Q: The target is a bacterial plasmid stabilization protein: MRRRIVFSPEAQADLLSLYDYIADQSGEARAIAYVEQIEAYCRGFVTFPKRGTRRDDIRDGLRTVGFKRRLTIAFHVEPDRVVFDRILYGGRDVERAFH

The starting nanobody binder, numbered sequentially along its chain, is: EVQLVESGGGLVQAGGSLRLFCAASGFTSSFLSEAWLRQAPGKRREWVALINDDGIILYADSVKDRFTISRDNAKNTVSLQMNSLKPEDTAIYFCARQLSALKFLWGQGTQVTVSS

Here is the predicted structure of the unmutated complex.
Amino acid sequence: MRRRIVFSPEAQADLLSLYDYIADQSGEARAIAYVEQIEAYCRGFVTFPKRGTRRDDIRDGLRTVGFKRRLTIAFHVEPDRVVFDRILYGGRDVERAFH
Amino acid sequence: EVQLVESGGGLVQAGGSLRLFCAASGFTSSFLSEAWLRQAPGKRREWVALINDDGIILYADSVKDRFTISRDNAKNTVSLQMNSLKPEDTAIYFCARQLSALKFLWGQGTQVTVSS
């Protein structure tokens, strides 16, 4: 079954902040490459969305997955889409992000 | 080509108000979000307000309840109303438009200075 992917408003803000942080630290070329890797990884969810760790203890239906050791991607799966709820960099606490 | 141009910056006393505008020149078919960011002297640029294509609005905690983002689709503009301004709000303010997960457009920035 194929689903579309959607980024929540919070995840959109997370991506903007991450892009700007990496561009400031390492230049725009590296920021673009890093965000491209995130996007490519997220596109794989259209085919195989039920990945990572279930975190129903935080929010019913929530899942998390690690990406490149520095990102935690929080998402949930709906019948017709995968919703990326947060893109958390640098060991940010998932539990706090959903309070 | 689409260009973003900020306006409305200036000098204002603490406690005052200012309204920034971001106008897009040229045609844009669609976008995911519009945002305001700011960069204080010697600091990293930080996101302060975002409005997505569904009209859902987010604010950074530092400006919540003081700043209001608005979109005028007929004029292809987004604005930022800034009330109860503090000296720490002094920064260059940039608008940004997210065209896709990978592509952002940036304005050139407008200076806001809040005197104590």

A: Every structure and change in binding described here is predicted rather than measured.

Q: What happens with Ser33 to Arg in the binder's CDR1 and Leu58 to Tyr in CDR2?

A: The starting design has no reliable pose, so the old contacts are unknown. The variant ranks lower. It cannot be placed confidently either, leaving the result unexplained.

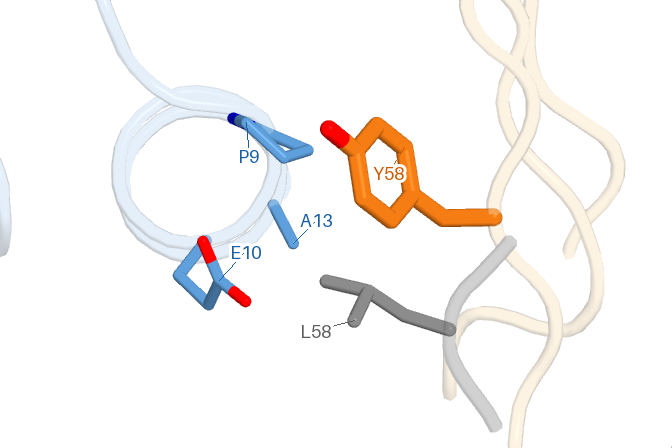
Leu58 to Tyr, with the old side chain gray, the new one orange, and target Pro9, Glu10 and Ala13 blue. Here and below, any dashes link polar atoms that lie close in one sampled model; the text counts only contacts that most of the models share.

Q: And Ser33 to Asn alone?

A: It ranks about level with the start, which remains the baseline. Asn33 only grazes target Gln12, apparently too little to matter.

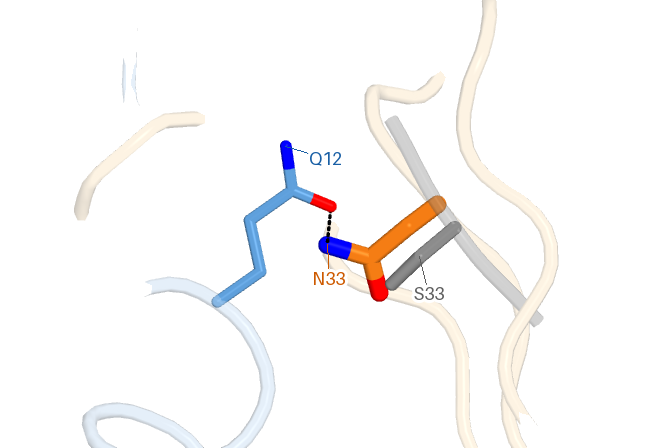
Ser33 to Asn beside target Gln12.

Q: What about Ser33 to Tyr with Leu102 to His in CDR3?

A: This variant ranks far higher and becomes the baseline. Tyr33 lies against target Gln12 and Leu16, and His102 against target Glu36. The tyrosine ring may cover helical surface that serine cannot reach, though the two mutations share the credit.

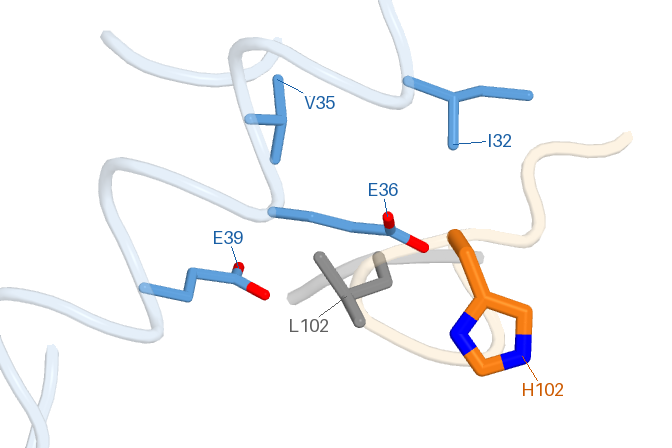
Leu102 to His near target Ile32, Val35, Glu36 and Glu39.

Q: How do Leu50 to Val and Asn52 to Glu fare in CDR2?

A: Leu50 rests on target Gln12 and Ala13, while Asn52 brushes target Pro9 and Gln12. The pair is computed to be strongly unfavorable. No dependable pose remains; reduced packing or the added charge could be responsible.

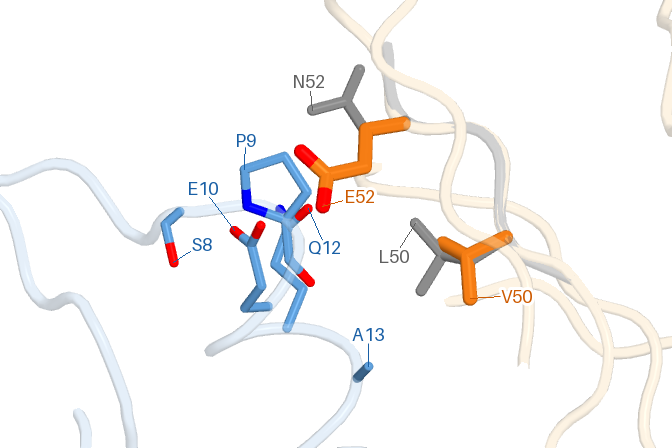
Leu50 to Val and Asn52 to Glu, overlaid on the earlier pose, near target Pro9, Gln12 and Ala13.

Q: What do Gln98 to Arg and His102 to Ser do in CDR3?

A: Gln98 scarcely reaches target Glu39, and His102 leans on target Glu36. The change is computed to be favorable, and both mutations join the baseline. Arg98 forms a salt bridge with Glu39, Ser102 hydrogen-bonds to Glu36, and binder Phe104 gains packing against target Leu16 and Ile32. A positive charge and a hydroxyl plausibly suit this acidic patch.

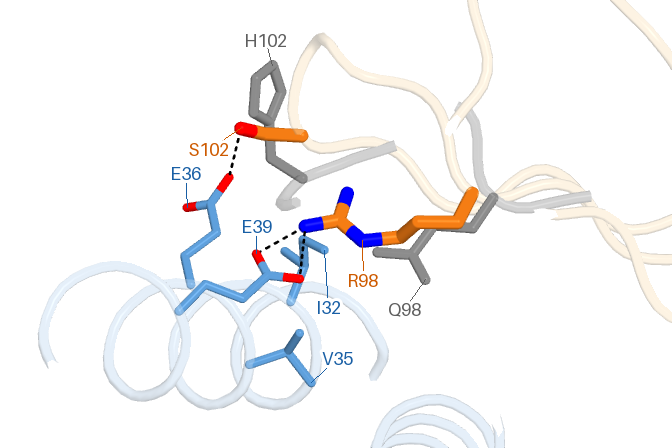
Gln98 to Arg and His102 to Ser beside target Glu36 and Glu39.

Q: Suppose Asn52 goes to Tyr and Ser102 to Phe?

A: Asn52 skims target Pro9 and Gln12, and Ser102 bonds to target Glu36. The ranking is essentially unchanged, so the baseline stays. In a different pose, Tyr52 meets target Val6 and hydrogen-bonds to target Gln12 and the Phe7 backbone, while Phe102 settles against target Leu15, Leu16, Tyr19 and Val35. These contacts may merely compensate for those they replace.

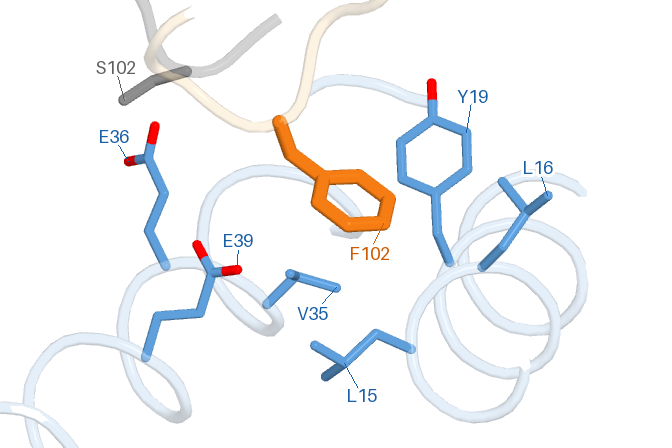
Ser102 to Phe among target Leu15, Leu16, Tyr19 and Val35.

Q: And Leu50 to Lys with Ser102 to Gly?

A: Leu50 now covers target Pro9, Gln12 and Ala13, and Ser102 holds target Glu36. The variant ranks far lower, and its placement is uncertain. Lysine brings charge to a largely nonpolar patch and glycine removes a hydroxyl; either could hurt.

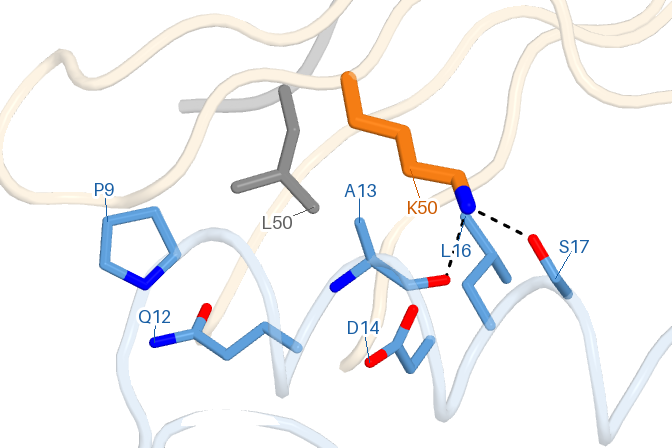
Leu50 to Lys near target Pro9, Gln12 and Ala13.

Q: How does Leu50 to Met compare?

A: Replacing the leucine on that same patch is computed to be unfavorable. Met50 contacts target Gln12, Ala13 and Leu16 but no longer Pro9, and binder Ser102 loses its hydrogen bond to target Glu36. The longer, unbranched chain may seat the binder differently.

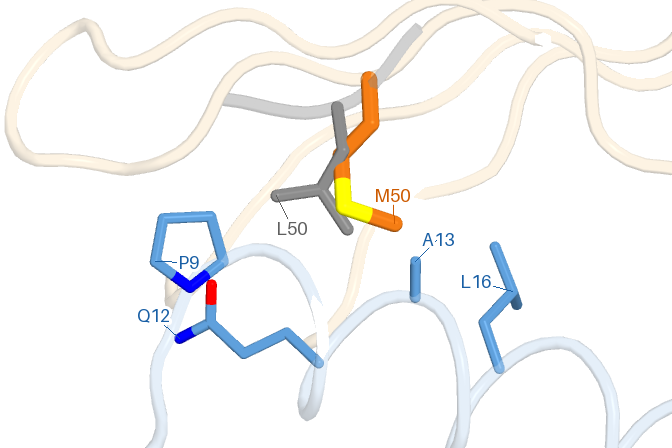
Leu50 to Met with target Pro9, Gln12, Ala13 and Leu16.

Q: What comes of Asn52 to Asp with Phe104 to Tyr?

A: Asn52 lightly touches target Pro9 and Gln12; Phe104, in CDR3, nestles against target Leu16, Tyr19 and Ile32. Together the mutations rank much lower. Asp52 keeps the faint contacts, but Tyr104 loses Ile32, and binder Ser102 loses its bond to target Glu36. A hydroxyl may fit this hydrophobic patch poorly, though the aspartate could also contribute.

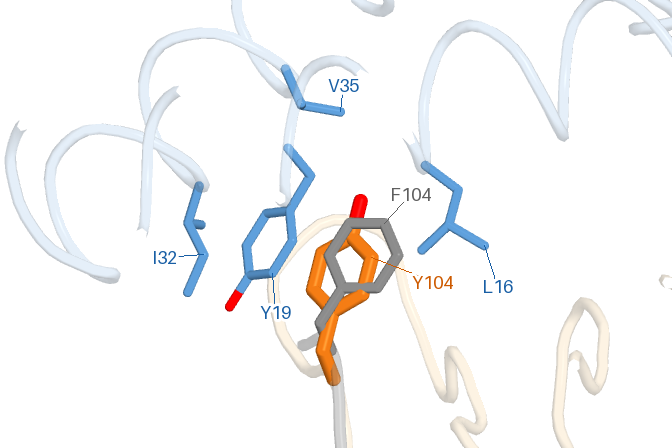
Phe104 to Tyr beside target Leu16, Tyr19 and Ile32.

Q: What about Tyr33 to Gln?

A: Tyr33 spans target Gln12 and Leu16. The mutation is computed to be highly unfavorable. Gln33 retains only Gln12, and binder Phe104 loses target Ile32. This single change suggests that the ring supplies packing that a flexible amide cannot.

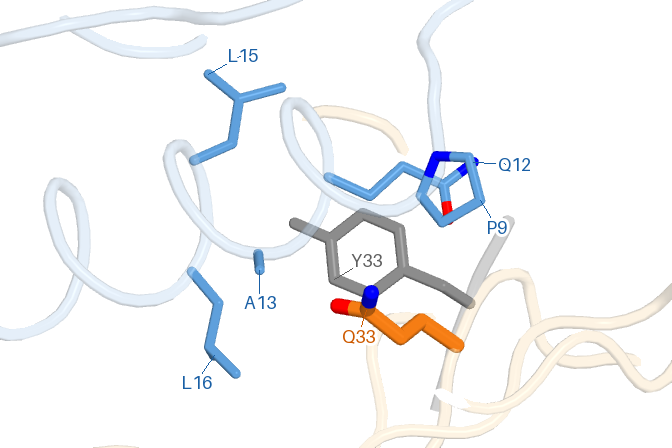
Tyr33 to Gln near target Gln12 and Leu16.

Q: And Leu50 to His with Ser102 to Arg?

A: Leu50 sits on target Pro9, Gln12 and Ala13, and Ser102 bonds to target Glu36. This combination ranks far lower. His50 keeps only Gln12, adding a hydrogen bond, while Arg102 forms a salt bridge with Glu36 and reaches target Ile32. Binder framework residue Leu37 loses target Leu16. The new polar contacts apparently cannot repay the lost packing.

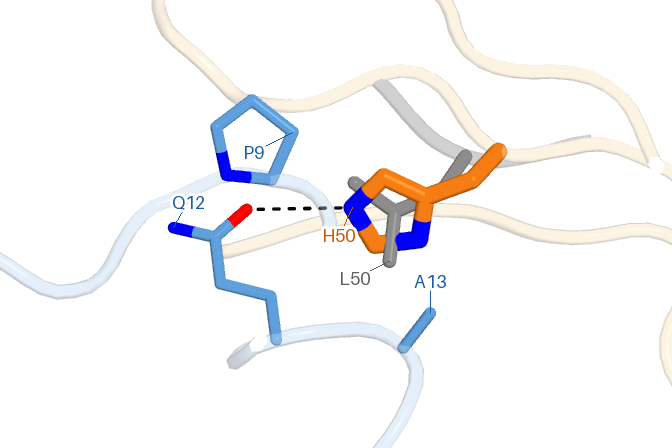
Leu50 to His beside target Pro9, Gln12 and Ala13.

Q: In CDR1, what follows from Tyr33 to Glu and Ala35 to Arg?

A: Tyr33 contacts target Gln12 and Leu16, and Ala35 just reaches that leucine. The result is computed to be very unfavorable. No convincing pose emerges, perhaps because charged groups are costly to bury beside Leu16.

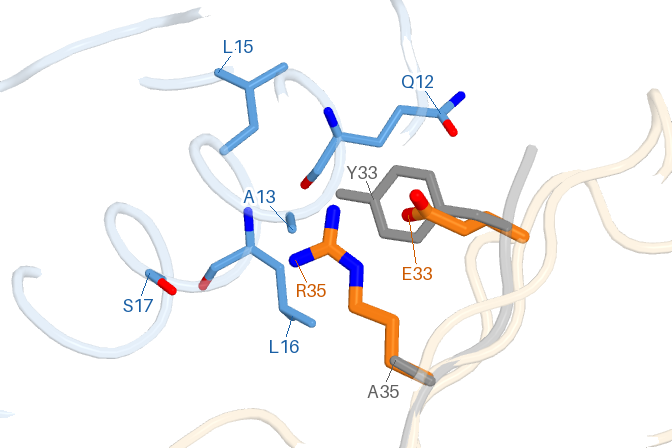
Tyr33 to Glu and Ala35 to Arg, overlaid on the earlier pose, near target Gln12 and Leu16.

Q: What does Leu50 to Val do by itself?

A: Shortening the side chain over target Pro9, Gln12 and Ala13 ranks far lower. Val50 only grazes those residues, so hydrophobicity seems insufficient without leucine's reach.

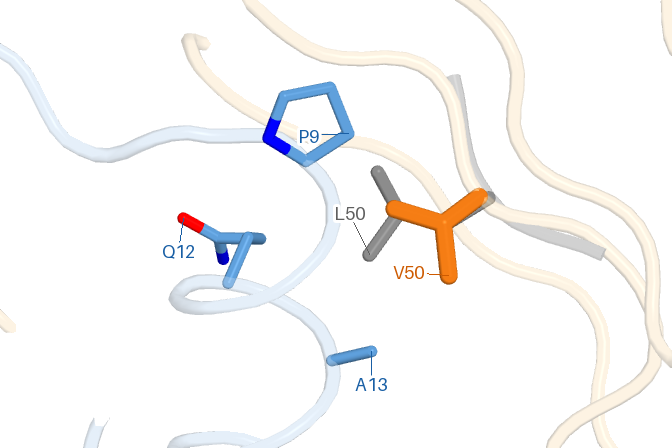
Leu50 to Val with target Pro9, Gln12 and Ala13.

Q: And Ile56 to Gln in CDR2?

A: Ile56 rests against target Pro9. The variant ranks higher and becomes the baseline. Gln56 also rests on Pro9, so its own contacts do not explain the gain; an amide might be more comfortable if the position is partly exposed to water.

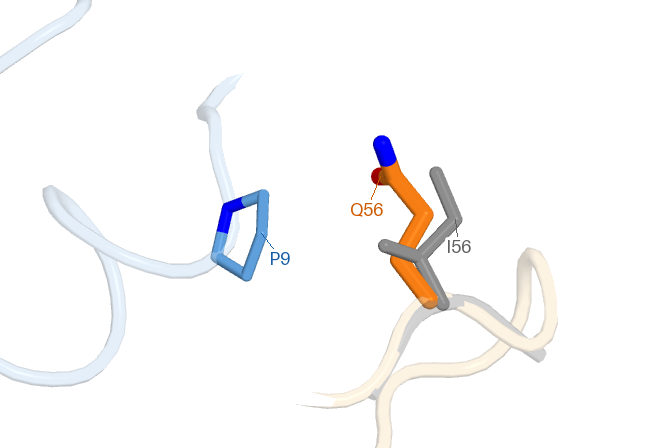
Ile56 to Gln beside target Pro9.

Q: How about Tyr33 to Ser with Leu50 to Trp?

A: In this baseline, Tyr33 lies on target Gln12, and Leu50 on target Pro9, Gln12 and Ala13. The pair ranks much lower and has no trustworthy pose. Serine may leave a gap, while tryptophan may crowd the helix.

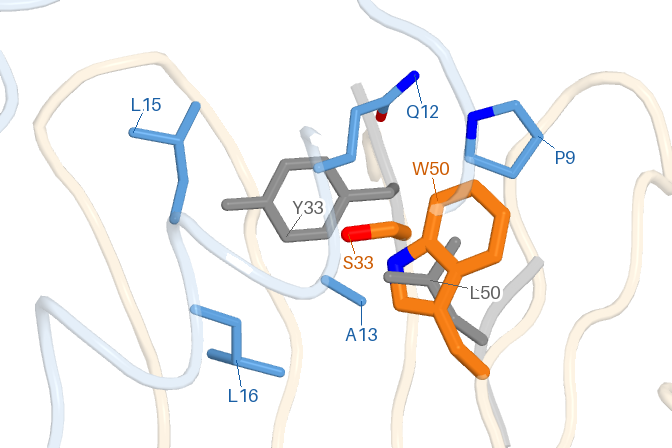
Tyr33 to Ser and Leu50 to Trp near target Pro9, Gln12, Ala13 and Leu16.

Q: What of Tyr33 to Thr with Leu58 to Phe?

A: Tyr33 meets target Gln12, and Leu58 lies along target Pro9 and Glu10. This is computed to be strongly unfavorable. Phe58 keeps the same partners, and Thr33 hydrogen-bonds to Gln12, but binder Asn52 loses the bond it makes there in the baseline. Removing the tyrosine ring is a likely cost, although it is not isolated here.

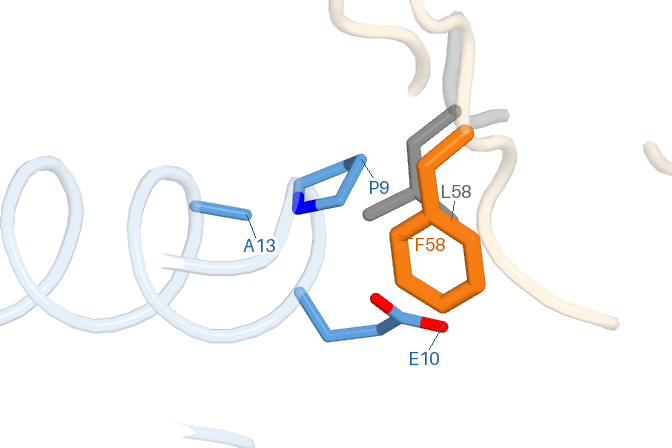
Leu58 to Phe beside target Pro9, Glu10 and Ala13.

Q: And Leu58 to Glu with Ser102 to Arg?

A: Leu58 contacts target Pro9 and Glu10, and Ser102 bonds to target Glu36. The variant ranks lower. Glu58 keeps its packing but puts negative charge near Glu10, while Arg102 pairs with Glu36 in a salt bridge and leans on target Ile32. Target Leu16 gains binder Tyr33 but loses binder Leu37. Repulsion and shifted packing may outweigh the bridge.

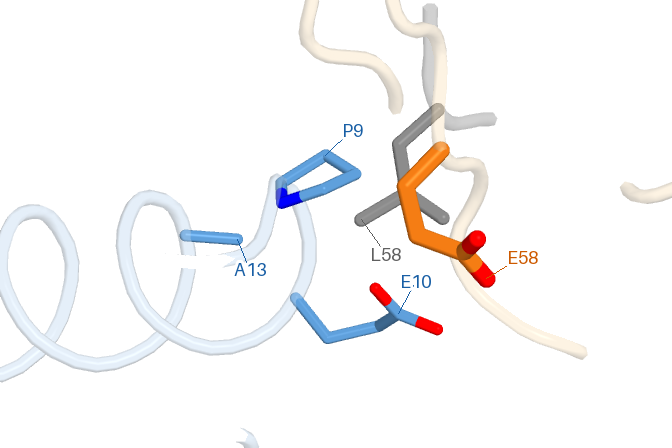
Leu58 to Glu near target Pro9, Glu10 and Ala13.

Q: Where do Gln56 to Val and Arg98 to Lys land?

A: Gln56 touches target Pro9, and Arg98 bridges to target Glu39. The variant ranks far lower. Both contacts survive, and binder Tyr33 gains a hydrogen bond to the backbone of target Gln12. However, binder Leu50 loses target Pro9, and binder Phe104 loses target Ile32. Preserving charge apparently does not guarantee the surrounding fit.

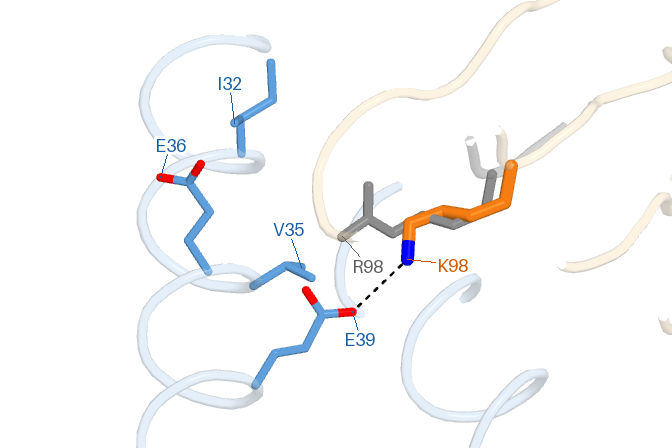
Arg98 to Lys beside target Glu36 and Glu39.

Q: What happens with Ala35 to Tyr and Phe104 to Asp?

A: Ala35 brushes target Leu16, and Phe104 covers target Leu16, Tyr19 and Ile32. The combination is computed to be highly unfavorable. Tyr35 presses against Leu16, but Asp104 makes no lasting contact. Binder Ala101 and Ser102 gain packing on target Glu39 and Ile32, respectively, while binder Leu37, Leu50 and Asn52 lose interactions with target Leu16, Ala13 and Gln12. Aspartate probably suits the hydrophobic patch badly, and Tyr35 may displace its neighbors.

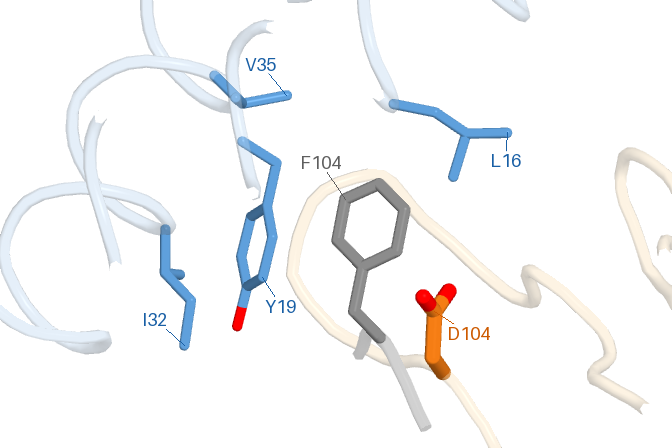
Phe104 to Asp near target Leu16, Tyr19 and Ile32.

Q: Which design ranks highest overall?

A: The one carrying Ser33 to Tyr, Ile56 to Gln, Gln98 to Arg and Leu102 to Ser. It ranks far higher than the start and has a confidently predicted interface: EVQLVESGGGLVQAGGSLRLFCAASGFTSSFLYEAWLRQAPGKRREWVALINDDGQILYADSVKDRFTISRDNAKNTVSLQMNSLKPEDTAIYFCARRLSASKFLWGQGTQVTVSS

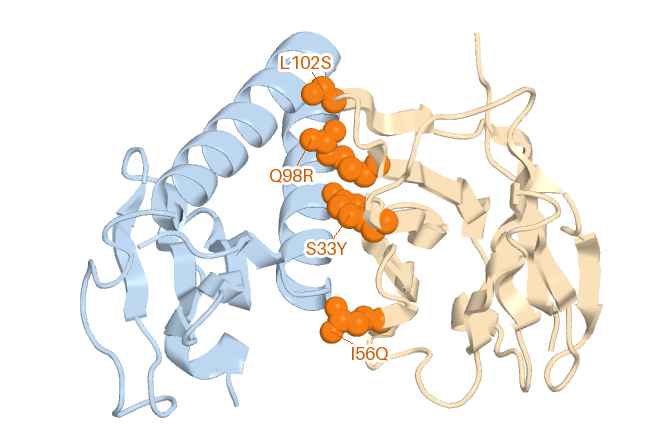
The final complex, with the target pale blue, the binder pale orange and side chains differing from the start as orange spheres.

Q: What does this target want from a binder?

A: The predictions favor closely fitted packing along its helices: aromatic Tyr33 on target Gln12, Leu50 across target Pro9, Gln12 and Ala13, and Phe104 on target Leu16, Tyr19 and Ile32. Binder Leu58 and polar Gln56 both meet target Pro9. In the binder's framework, Leu37 and Trp106 cover target Leu16, and Trp47 covers target Ala13.

The favored polar partners are Arg98 for target Glu39, small Ser102 for target Glu36, Asn52 for target Gln12, and framework Arg45 for target Asp20.

The predictions disfavor losing the ring at binder position 33 or reshaping Leu50. Paired mutations also argue, less directly, against added polarity at 104, bulk at 35 and an acid at 58. Avoid gaining a hydrogen bond or salt bridge at the expense of the central packing.